The target was GTP pyrophosphokinase from Erysipelotrichales.

Target sequence: MLELALEIAINAHKGQYDDCGMPYIFHPLHVACNVKTIKEKTVALLHDVIEDTEITLNDIKNYGFSNDIIEALDAITRSEDEDYSKYIETVSKNKIATKVKLADLDHNSDISRIKGPDKEDFKRLEKYKKAKEYLGSF

Starting minibinder: MREYLRELFREFPKLISIGMEIYGRVYRGEDPEEVVEILKKLTPEQREILREIVEESKNPEVAKKILRLIVKAEKEQEEEEQ

Structure prediction before any mutation:
């Protein structure tokens, strides 16, 4: 299933780029390389697919991923109107999602990825720092 | 590109993080000599994979700088081996 998750993520993020001009696929690859278990790597590869592409949670279910993978993906996928603190609390209730989100936040908190950071960038980084402290307390 | 990403993930996972660090440093305009030293620690195969990754960037100025630094690292390493 790890190879299948990799295939899905590569195809789903095709033609997407981050703000620096790097193909977006390198983000889920990086997160996957910074978690340990096969299930954590599987969730890391897929963690932005539902949020950032046309692929749905039901599409992922139809590939035959285990229920614990599906539950982690559901937990880590933020609804557009969801309060951020409530979202992080939901993530904290799932062990796989927590591990993946911590690695995701480490990557997103790296100010070296931001050219000429402004006040809004620092506000966002502080939000991420608080989320990391909350998730890491478990 | 797909075959690469599989090989990169399976065989060279640390190169993913290193490549993103190099890209970030060049994107921010950091000291190119620091980037050259990182590149000199890579194998020729790893630098070739990095060339292909960088050529997929939509930021041609960052990509061009990294490609020049790869060439510089290779030349310096050859000179050190002579």
């Amino acid at each position: 299933m790890l190879e299948l998750a990799l295939e899905i993520a590569i195809n789903a993020h095709k033609g997407q780029y981050d703000d620096c001009g790097m193909p977006y696929i390198f983000h889920p690859l990086h997160v996957a390389c910074n978690v340990k278990t096969i299930k954590e790597k599987t969730v890391a590869l897929l963690h932005d697919v539902i949020e950032d592409t046309e692929i749905t949670l039901n599409d992922i279910k139809n590939y035959g991923f285990s229920n614990d993978i599906i539950e982690a993906l559901d937990a880590i996928t933020r609804s557009e109107d969801e309060d951020y603190s409530k979202y992080i609390e939901t993530v904290s209730k799932n062990k796989i999602a927590t591990k993946v989100k911590l690695a995701d936040l480490d990557h997103n908190s790296d100010i070296s990825r931001i050219k000429g950071p402004d006040k809004e960038d620092f506000k966002r980084l502080e939000k991420y720092k608080k989320a990391k402290e909350y998730l890491g307390s478990f | 590109m797909r075959e690469y990403l599989r090989e990169l993930f399976r065989e060279f996972p640390k190169l993913i993080s290193i490549g993103m660090e190099i890209y970030g440093r060049v994107y921010r305009g950091e000291d190119p000599e620091e980037v050259v030293e990182i590149l000199k620690k890579l194998t020729p195969e790893q630098r070739e994979i990095l060339r292909e990754i960088v050529e997929e960037s939509k930021n041609p100025e960052v990509a061009k700088k990294i490609l020049r630094l790869i060439v510089k690292a290779e030349k310096e390493q050859e000179e050190e081996e002579q």

All structures and outcomes below were computed, with designs judged at their predicted interfaces rather than by measurement.

The first step gave the binder phenylalanine in place of Leu5, asparagine in place of Arg6, aspartate in place of Tyr23 and methionine in place of Tyr27. The predicted complex was far weaker, and the starting design remained the running best. The variant had no reliable pose, so only the old contacts offered clues. Leu5 had packed against the target's Ile10, Ile25 and Phe26, Arg6 had formed a salt bridge with its Glu7, and both tyrosines had rested on its Cys20.

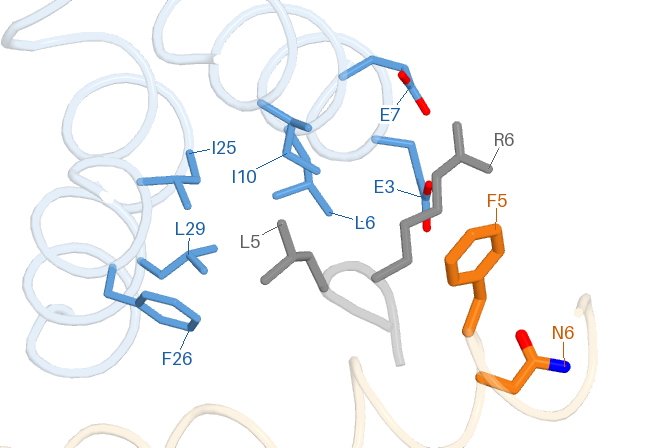
Phenylalanine in place of Leu5 and asparagine in place of Arg6, overlaid on the earlier pose near target Glu7, Ile10 and Phe26, with old side chains gray, new ones orange and target residues blue. Here and below, any dashes link polar atoms that lie close in one sampled model; a bond that most other predictions lack is treated as absent in the text.

Next came leucine in place of Arg10, valine in place of Ile16, tyrosine in place of Gly24 and alanine in place of Ser57. These changes helped predicted binding and were carried forward. Tyr24 put a side chain where there had been none, hydrogen bonding to the target's Asp18 and packing against its Cys20 and Arg113. Val16 kept target Leu29 and His30 and added Cys33. The new contacts plausibly outweighed the loss of Arg10's salt bridge to target Glu3 and Ser57's hydrogen bond to the target's Gly21 backbone, though no single change could be credited.

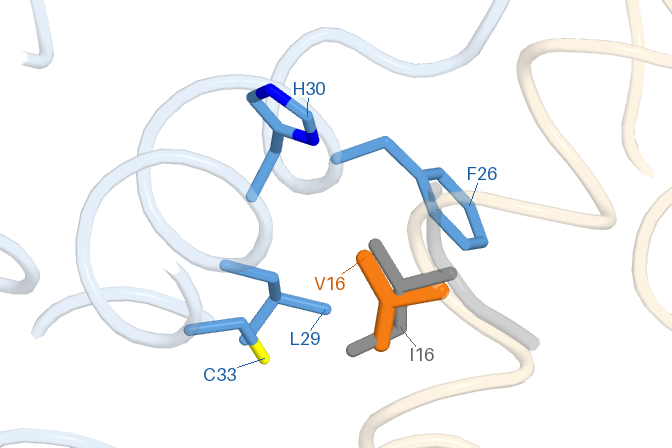
Valine in place of Ile16, with target Phe26, Leu29, His30 and Cys33.

The variant with valine in place of Phe9 and proline in place of Ser17 was predicted to bind far less strongly, and was dropped. It could not be placed on the target with confidence. Phe9, in the binder's first helix, had filled a hydrophobic patch made of target Leu2, Leu6, Leu29, Ala32, Cys33 and Leu45, much more than valine could be expected to cover. Proline removed a hydrogen bond to target His30 and may also have strained the second helix.

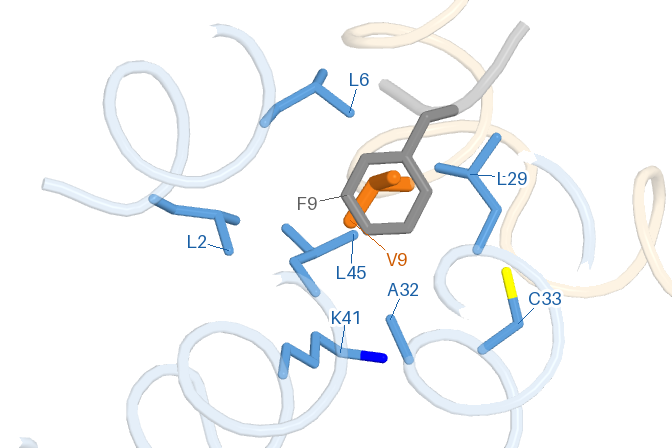
Valine in place of Phe9, with target Leu2, Leu6, Leu29, Cys33 and Leu45.

With glutamate in place of Leu5, asparagine in place of Tyr23 and leucine in place of Tyr27, the binder was predicted to engage the target far less strongly than the running best did. Its position on the target was uncertain. Glutamate would have brought a charge into Leu5's oily surroundings, while the other changes removed the rings lying against the target's Cys20 loop.

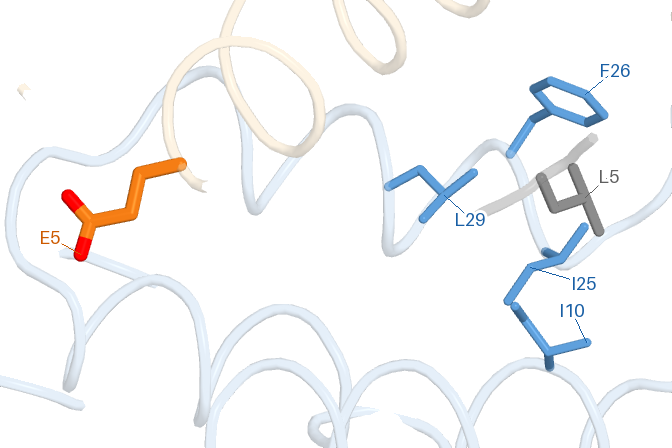
Glutamate in place of Leu5, overlaid on the earlier pose beside target Ile10, Ile25 and Phe26.

Valine in place of Ile53 and arginine in place of Lys58 amounted to a downgrade in predicted binding, and neither was kept. Val53 still touched the target's Phe26, and Arg58 preserved both the packing on target Tyr17 and the backbone hydrogen bond with target Gly21. Binder Tyr24 even gained a hydrogen bond to target Arg113, so the contacts did not explain the decline.

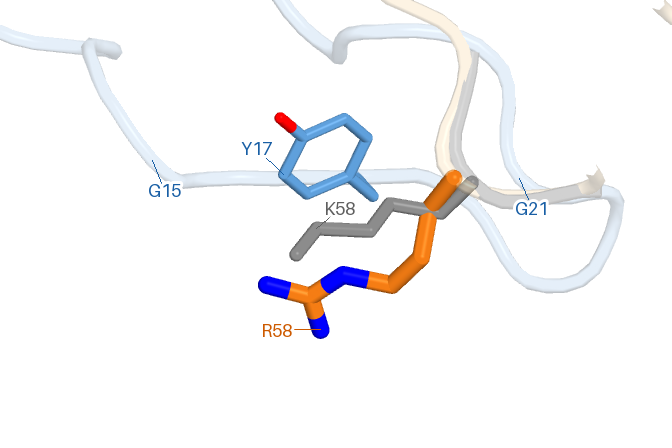
Arginine in place of Lys58, with target Gly15, Tyr17 and Gly21.

The following step used histidine in place of Tyr4, glutamine in place of Arg6 and alanine in place of Phe9. Predicted binding trailed that of the running best by a wide margin. Ala9 only grazed the target's Leu6, Ile10 and Leu29, leaving the hydrophobic patch largely uncovered. Gln6 lost the salt bridge that Arg6 was by then making with target Glu3, and His4 made no lasting contact. The missing ring at position 9 seemed the likeliest cause.

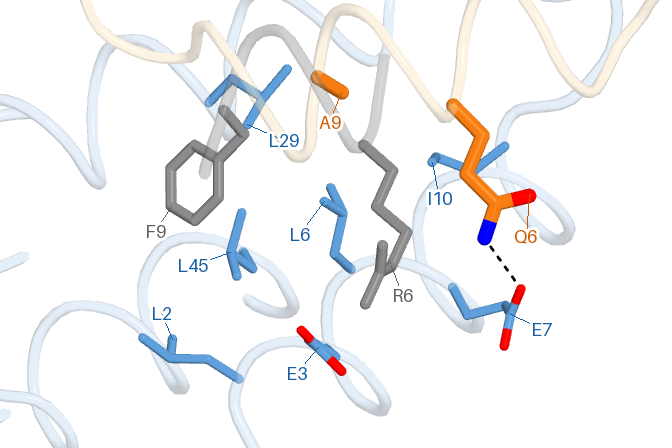
Alanine in place of Phe9 and glutamine in place of Arg6, with target Glu3, Leu6, Ile10 and Leu29.

When isoleucine in place of Phe9, leucine in place of Val16, tryptophan in place of Met20 and leucine in place of Lys58 were introduced, the modelled complex was much weaker. No dependable binding arrangement emerged. All the new side chains were hydrophobic, which suggested that shape mattered too. Tryptophan, for instance, may have been too bulky where Met20 had fitted among the target's Met22, Phe26, His30 and His107.

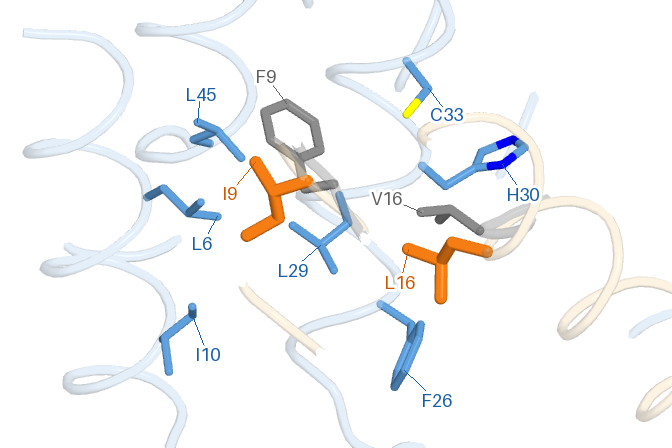
Isoleucine in place of Phe9 and leucine in place of Val16, overlaid on the earlier pose near target Leu6, Leu29, His30 and Cys33.

Putting threonine in place of Met1, glutamine in place of Leu8 and phenylalanine in place of Tyr23 badly hurt predicted binding. The variant's pose was too uncertain to inspect. Phenylalanine lacked the hydroxyl with which Tyr23 could hydrogen bond to the target's Cys20 backbone. However, Met1 and Leu8 had packed on target Pro23 and Phe26, respectively, so making them polar could have mattered as much.

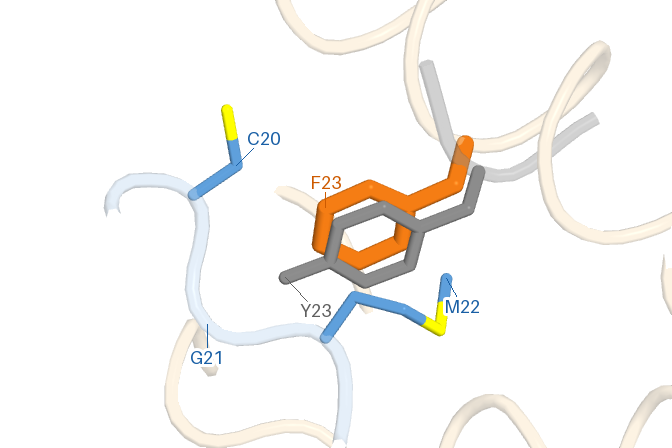
Phenylalanine in place of Tyr23, with target Cys20, Gly21 and Met22.

A variant carrying arginine in place of Leu5, glutamine in place of Arg6, threonine in place of Ser17 and tyrosine in place of Lys58 was expected to bind far less strongly. The prediction did not settle on a placement. Like glutamate earlier, Arg5 would have set a charge against the target's Ile10, Ile25 and Phe26, and Gln6 could not make the salt bridge to its Glu3.

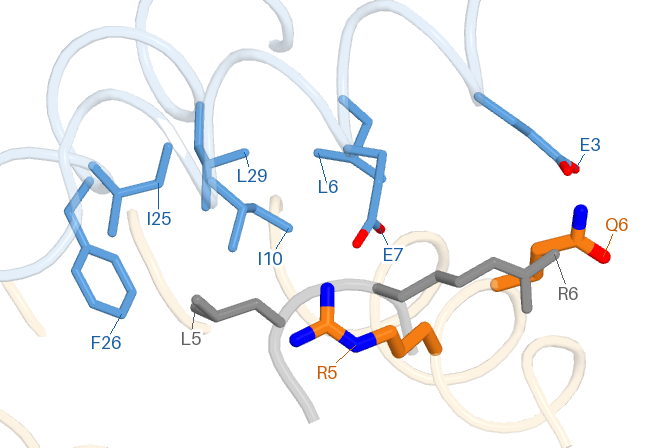
Glutamine in place of Arg6 and arginine in place of Leu5, overlaid on the earlier pose near target Glu3, Ile10, Ile25 and Phe26.

With tryptophan in place of Phe9, glutamate in place of Val16 and methionine in place of Tyr23, the binder engaged the target far less strongly in the prediction than the running best did. There was no trustworthy pose to examine. Burying glutamate beside target Leu29 and Cys33 would likely have been costly, and Met23 gave up the tyrosine's hydrogen bond, so this step said little about tryptophan itself.

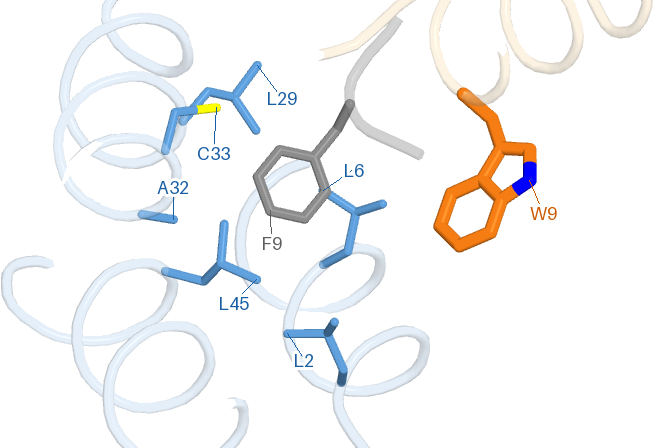
Tryptophan in place of Phe9, overlaid on the earlier pose among target Leu2, Leu6, Leu29 and Leu45.

Then came tyrosine in place of Phe9, threonine in place of Val16, alanine in place of Tyr23 and valine in place of Arg28. The set was a large downgrade to predicted binding, with the docking left in doubt. Tyr9 and Thr16 each brought a hydroxyl to a mostly nonpolar surface. Ala23 and Val28 removed the side chains that had hydrogen bonded to the target's Cys20 and Ser112.

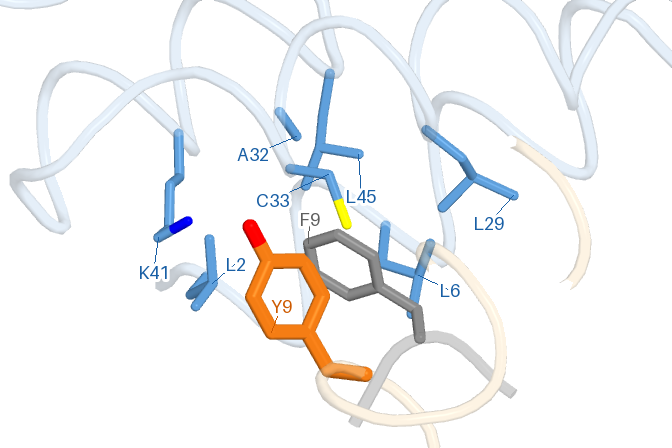
Tyrosine in place of Phe9, with target Leu6, Leu29, Cys33, Lys41 and Leu45.

For leucine in place of Phe9, proline in place of Ser17, tryptophan in place of Tyr23 and glycine in place of Gln77, computed binding fell far behind that of the running best. Leu9 held the target's Leu2, Leu6 and Leu29 but no longer reached Ala32, Cys33 or Leu45. Pro17 merely brushed target His30. Trp23 kept the tyrosine's packing and hydrogen bond, and position 77 lay outside the interface, so positions 9 and 17 were the likelier culprits.

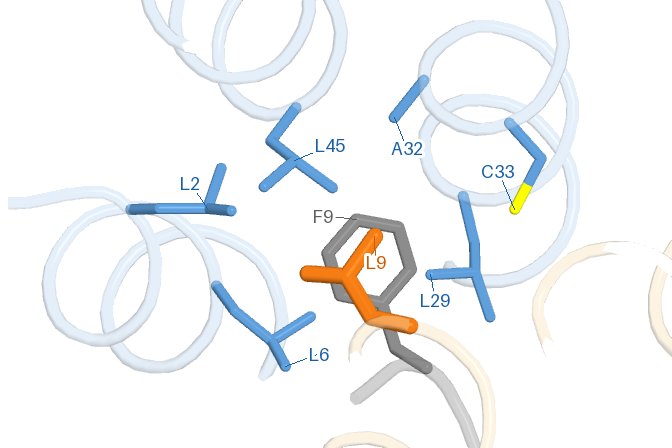
Leucine in place of Phe9, with target Leu2, Leu6, Leu29, Ala32, Cys33 and Leu45.

Once leucine in place of Arg2 and tryptophan in place of Phe9 were introduced, the predicted complex was far weaker. Leu2 of the binder lost a hydrogen bond to the target's Asn11. Trp9 covered most of the patch and hydrogen bonded to the target's Leu29 backbone, but let go of target Leu2. Binder Leu8 also lost target Phe26, and Val16 shifted from target His30 and Cys33 toward Phe26, suggesting that the larger ring had displaced its neighbors.

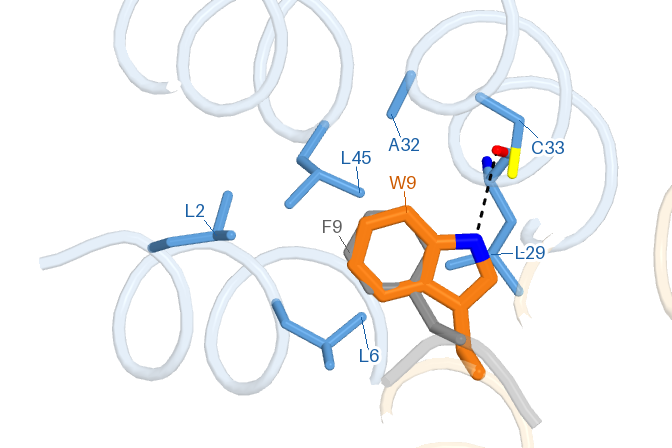
Tryptophan in place of Phe9, with target Leu2, Leu6, Leu29, Ala32 and Cys33.

Serine in place of Arg2, together with valine in place of Gly19, helped predicted binding and gave a new running best. Gly19 had only skimmed the target's Met22, whereas Val19 packed on its Phe26 and may also have steadied the second helix relative to glycine. Ser2 lost the hydrogen bond to target Asn11, and binder Ser17 lost its bond to target His30, so neither bond appeared essential.

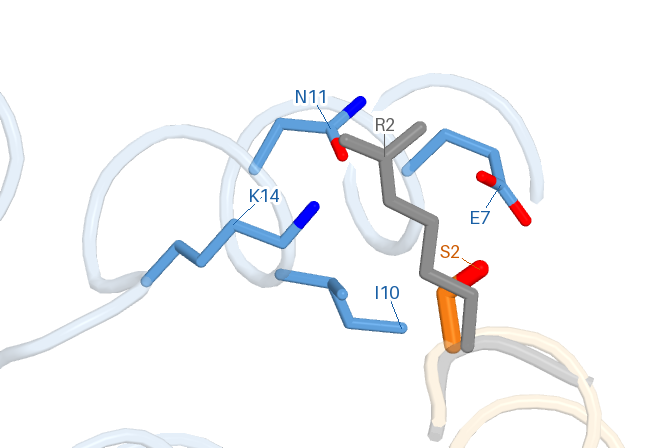
Serine in place of Arg2, with target Glu7, Ile10, Asn11 and Lys14.

The variant with isoleucine in place of Met20, phenylalanine in place of Ile53 and asparagine in place of Glu81 was predicted to bind more strongly, and became the running best. Ile53 had touched only the target's Phe26, but the broader Phe53, in the fourth helix, also covered Met22 and Pro23. Ile20 retained target Met22, Phe26 and His30 while giving up His107, and Asn81 stayed clear of the target. The added aromatic packing was the most plausible benefit, although it was not isolated.

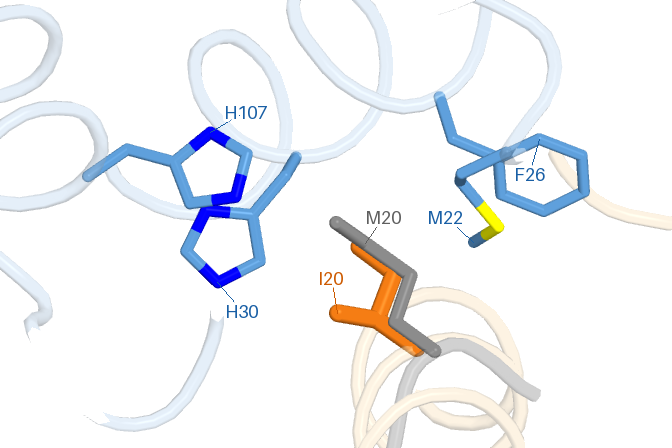
Isoleucine in place of Met20, with target Met22, Phe26, His30 and His107.

With proline in place of Ser17 and glycine in place of Val19, the binder was computed to engage the target far less strongly than the running best did. Gly19 lost target Phe26, binder Phe53 lost target Pro23, and binder Glu56 lost its backbone hydrogen bond to target Tyr17. Position 17 made only faint contact either way. Proline and glycine both disfavor helices, so a less stable second helix may have loosened the surrounding interface.

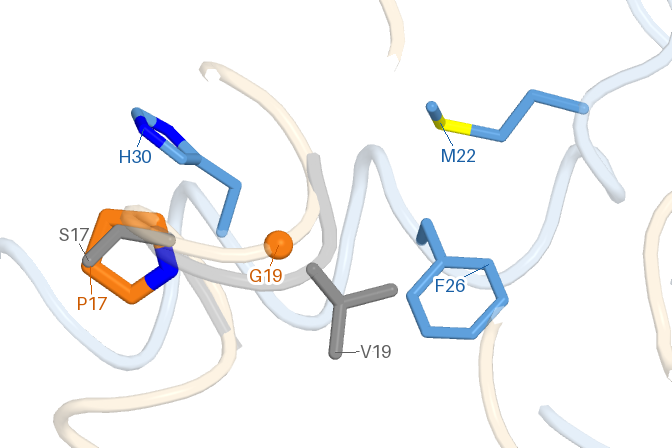
Glycine in place of Val19 and proline in place of Ser17, with target Met22, Phe26 and His30.

Leucine in place of Phe9, leucine in place of Val19 and isoleucine in place of Phe53 made for a large downgrade to predicted binding. Leu9 again fell short of the target's Ala32, Cys33 and Leu45. Leu19, despite being larger than valine, made no persistent contact, and Ile53 missed target Pro23. All three changes thinned the hydrophobic packing, and none was kept.

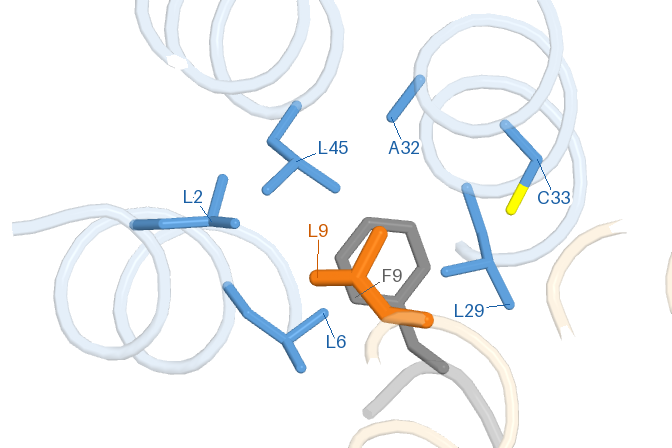
Leucine in place of Phe9, with target Leu6, Leu29, Ala32, Cys33 and Leu45.

The overall best combined Ser2, Leu10, Val16, Val19, Ile20, Tyr24, Phe53, Ala57 and Asn81. It was predicted to bind far better than the starting design, with a confidently modelled interface.

Final sequence: MSEYLRELFLEFPKLVSIVIEIYYRVYRGEDPEEVVEILKKLTPEQREILREFVEEAKNPEVAKKILRLIVKAEKEQEEENQ

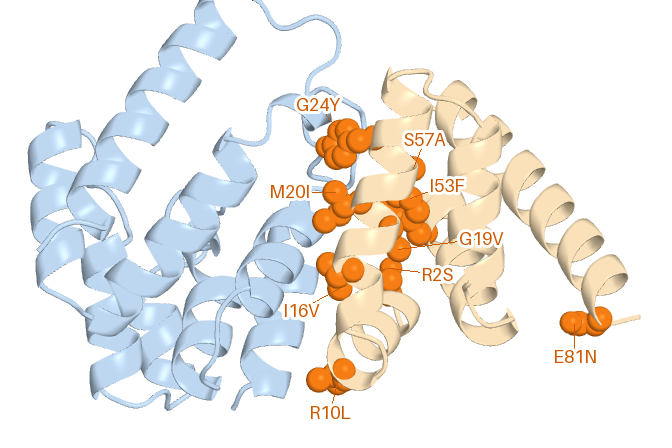
The whole final complex, with the target pale blue, the binder pale orange and side chains that differ from the start as orange spheres.

Above all, the predictions favored close hydrophobic fit. Phenylalanine at binder position 9 suited the patch around the target's Leu6, Leu29 and Leu45, and every design with a smaller, larger or more polar replacement fared far worse, though always alongside other changes. The target's Phe26 was best surrounded by the binder's Leu5, Leu8, Val19, Ile20 and Phe53, with Val16 nearby against target Leu29, His30 and Cys33.

Along the target's loops, the predictions favored side chains that could both pack and hydrogen bond: binder Tyr23 to the Cys20 backbone, Tyr24 to Asp18 and Arg28 to Ser112. Binder Tyr27 added packing on target Cys20 and Lys115, while the backbones of Glu56 and Lys58 bonded to target Tyr17 and Gly21. Binder Arg6 kept a salt bridge to target Glu3, but the arginines at positions 2 and 10 appeared dispensable.

With the caution that changes always came in groups, the predictions argued against charges at binder positions 5 and 16, proline at 17, glycine or leucine at 19, smaller side chains at 53, and loss of the hydrogen-bonding ring at 23.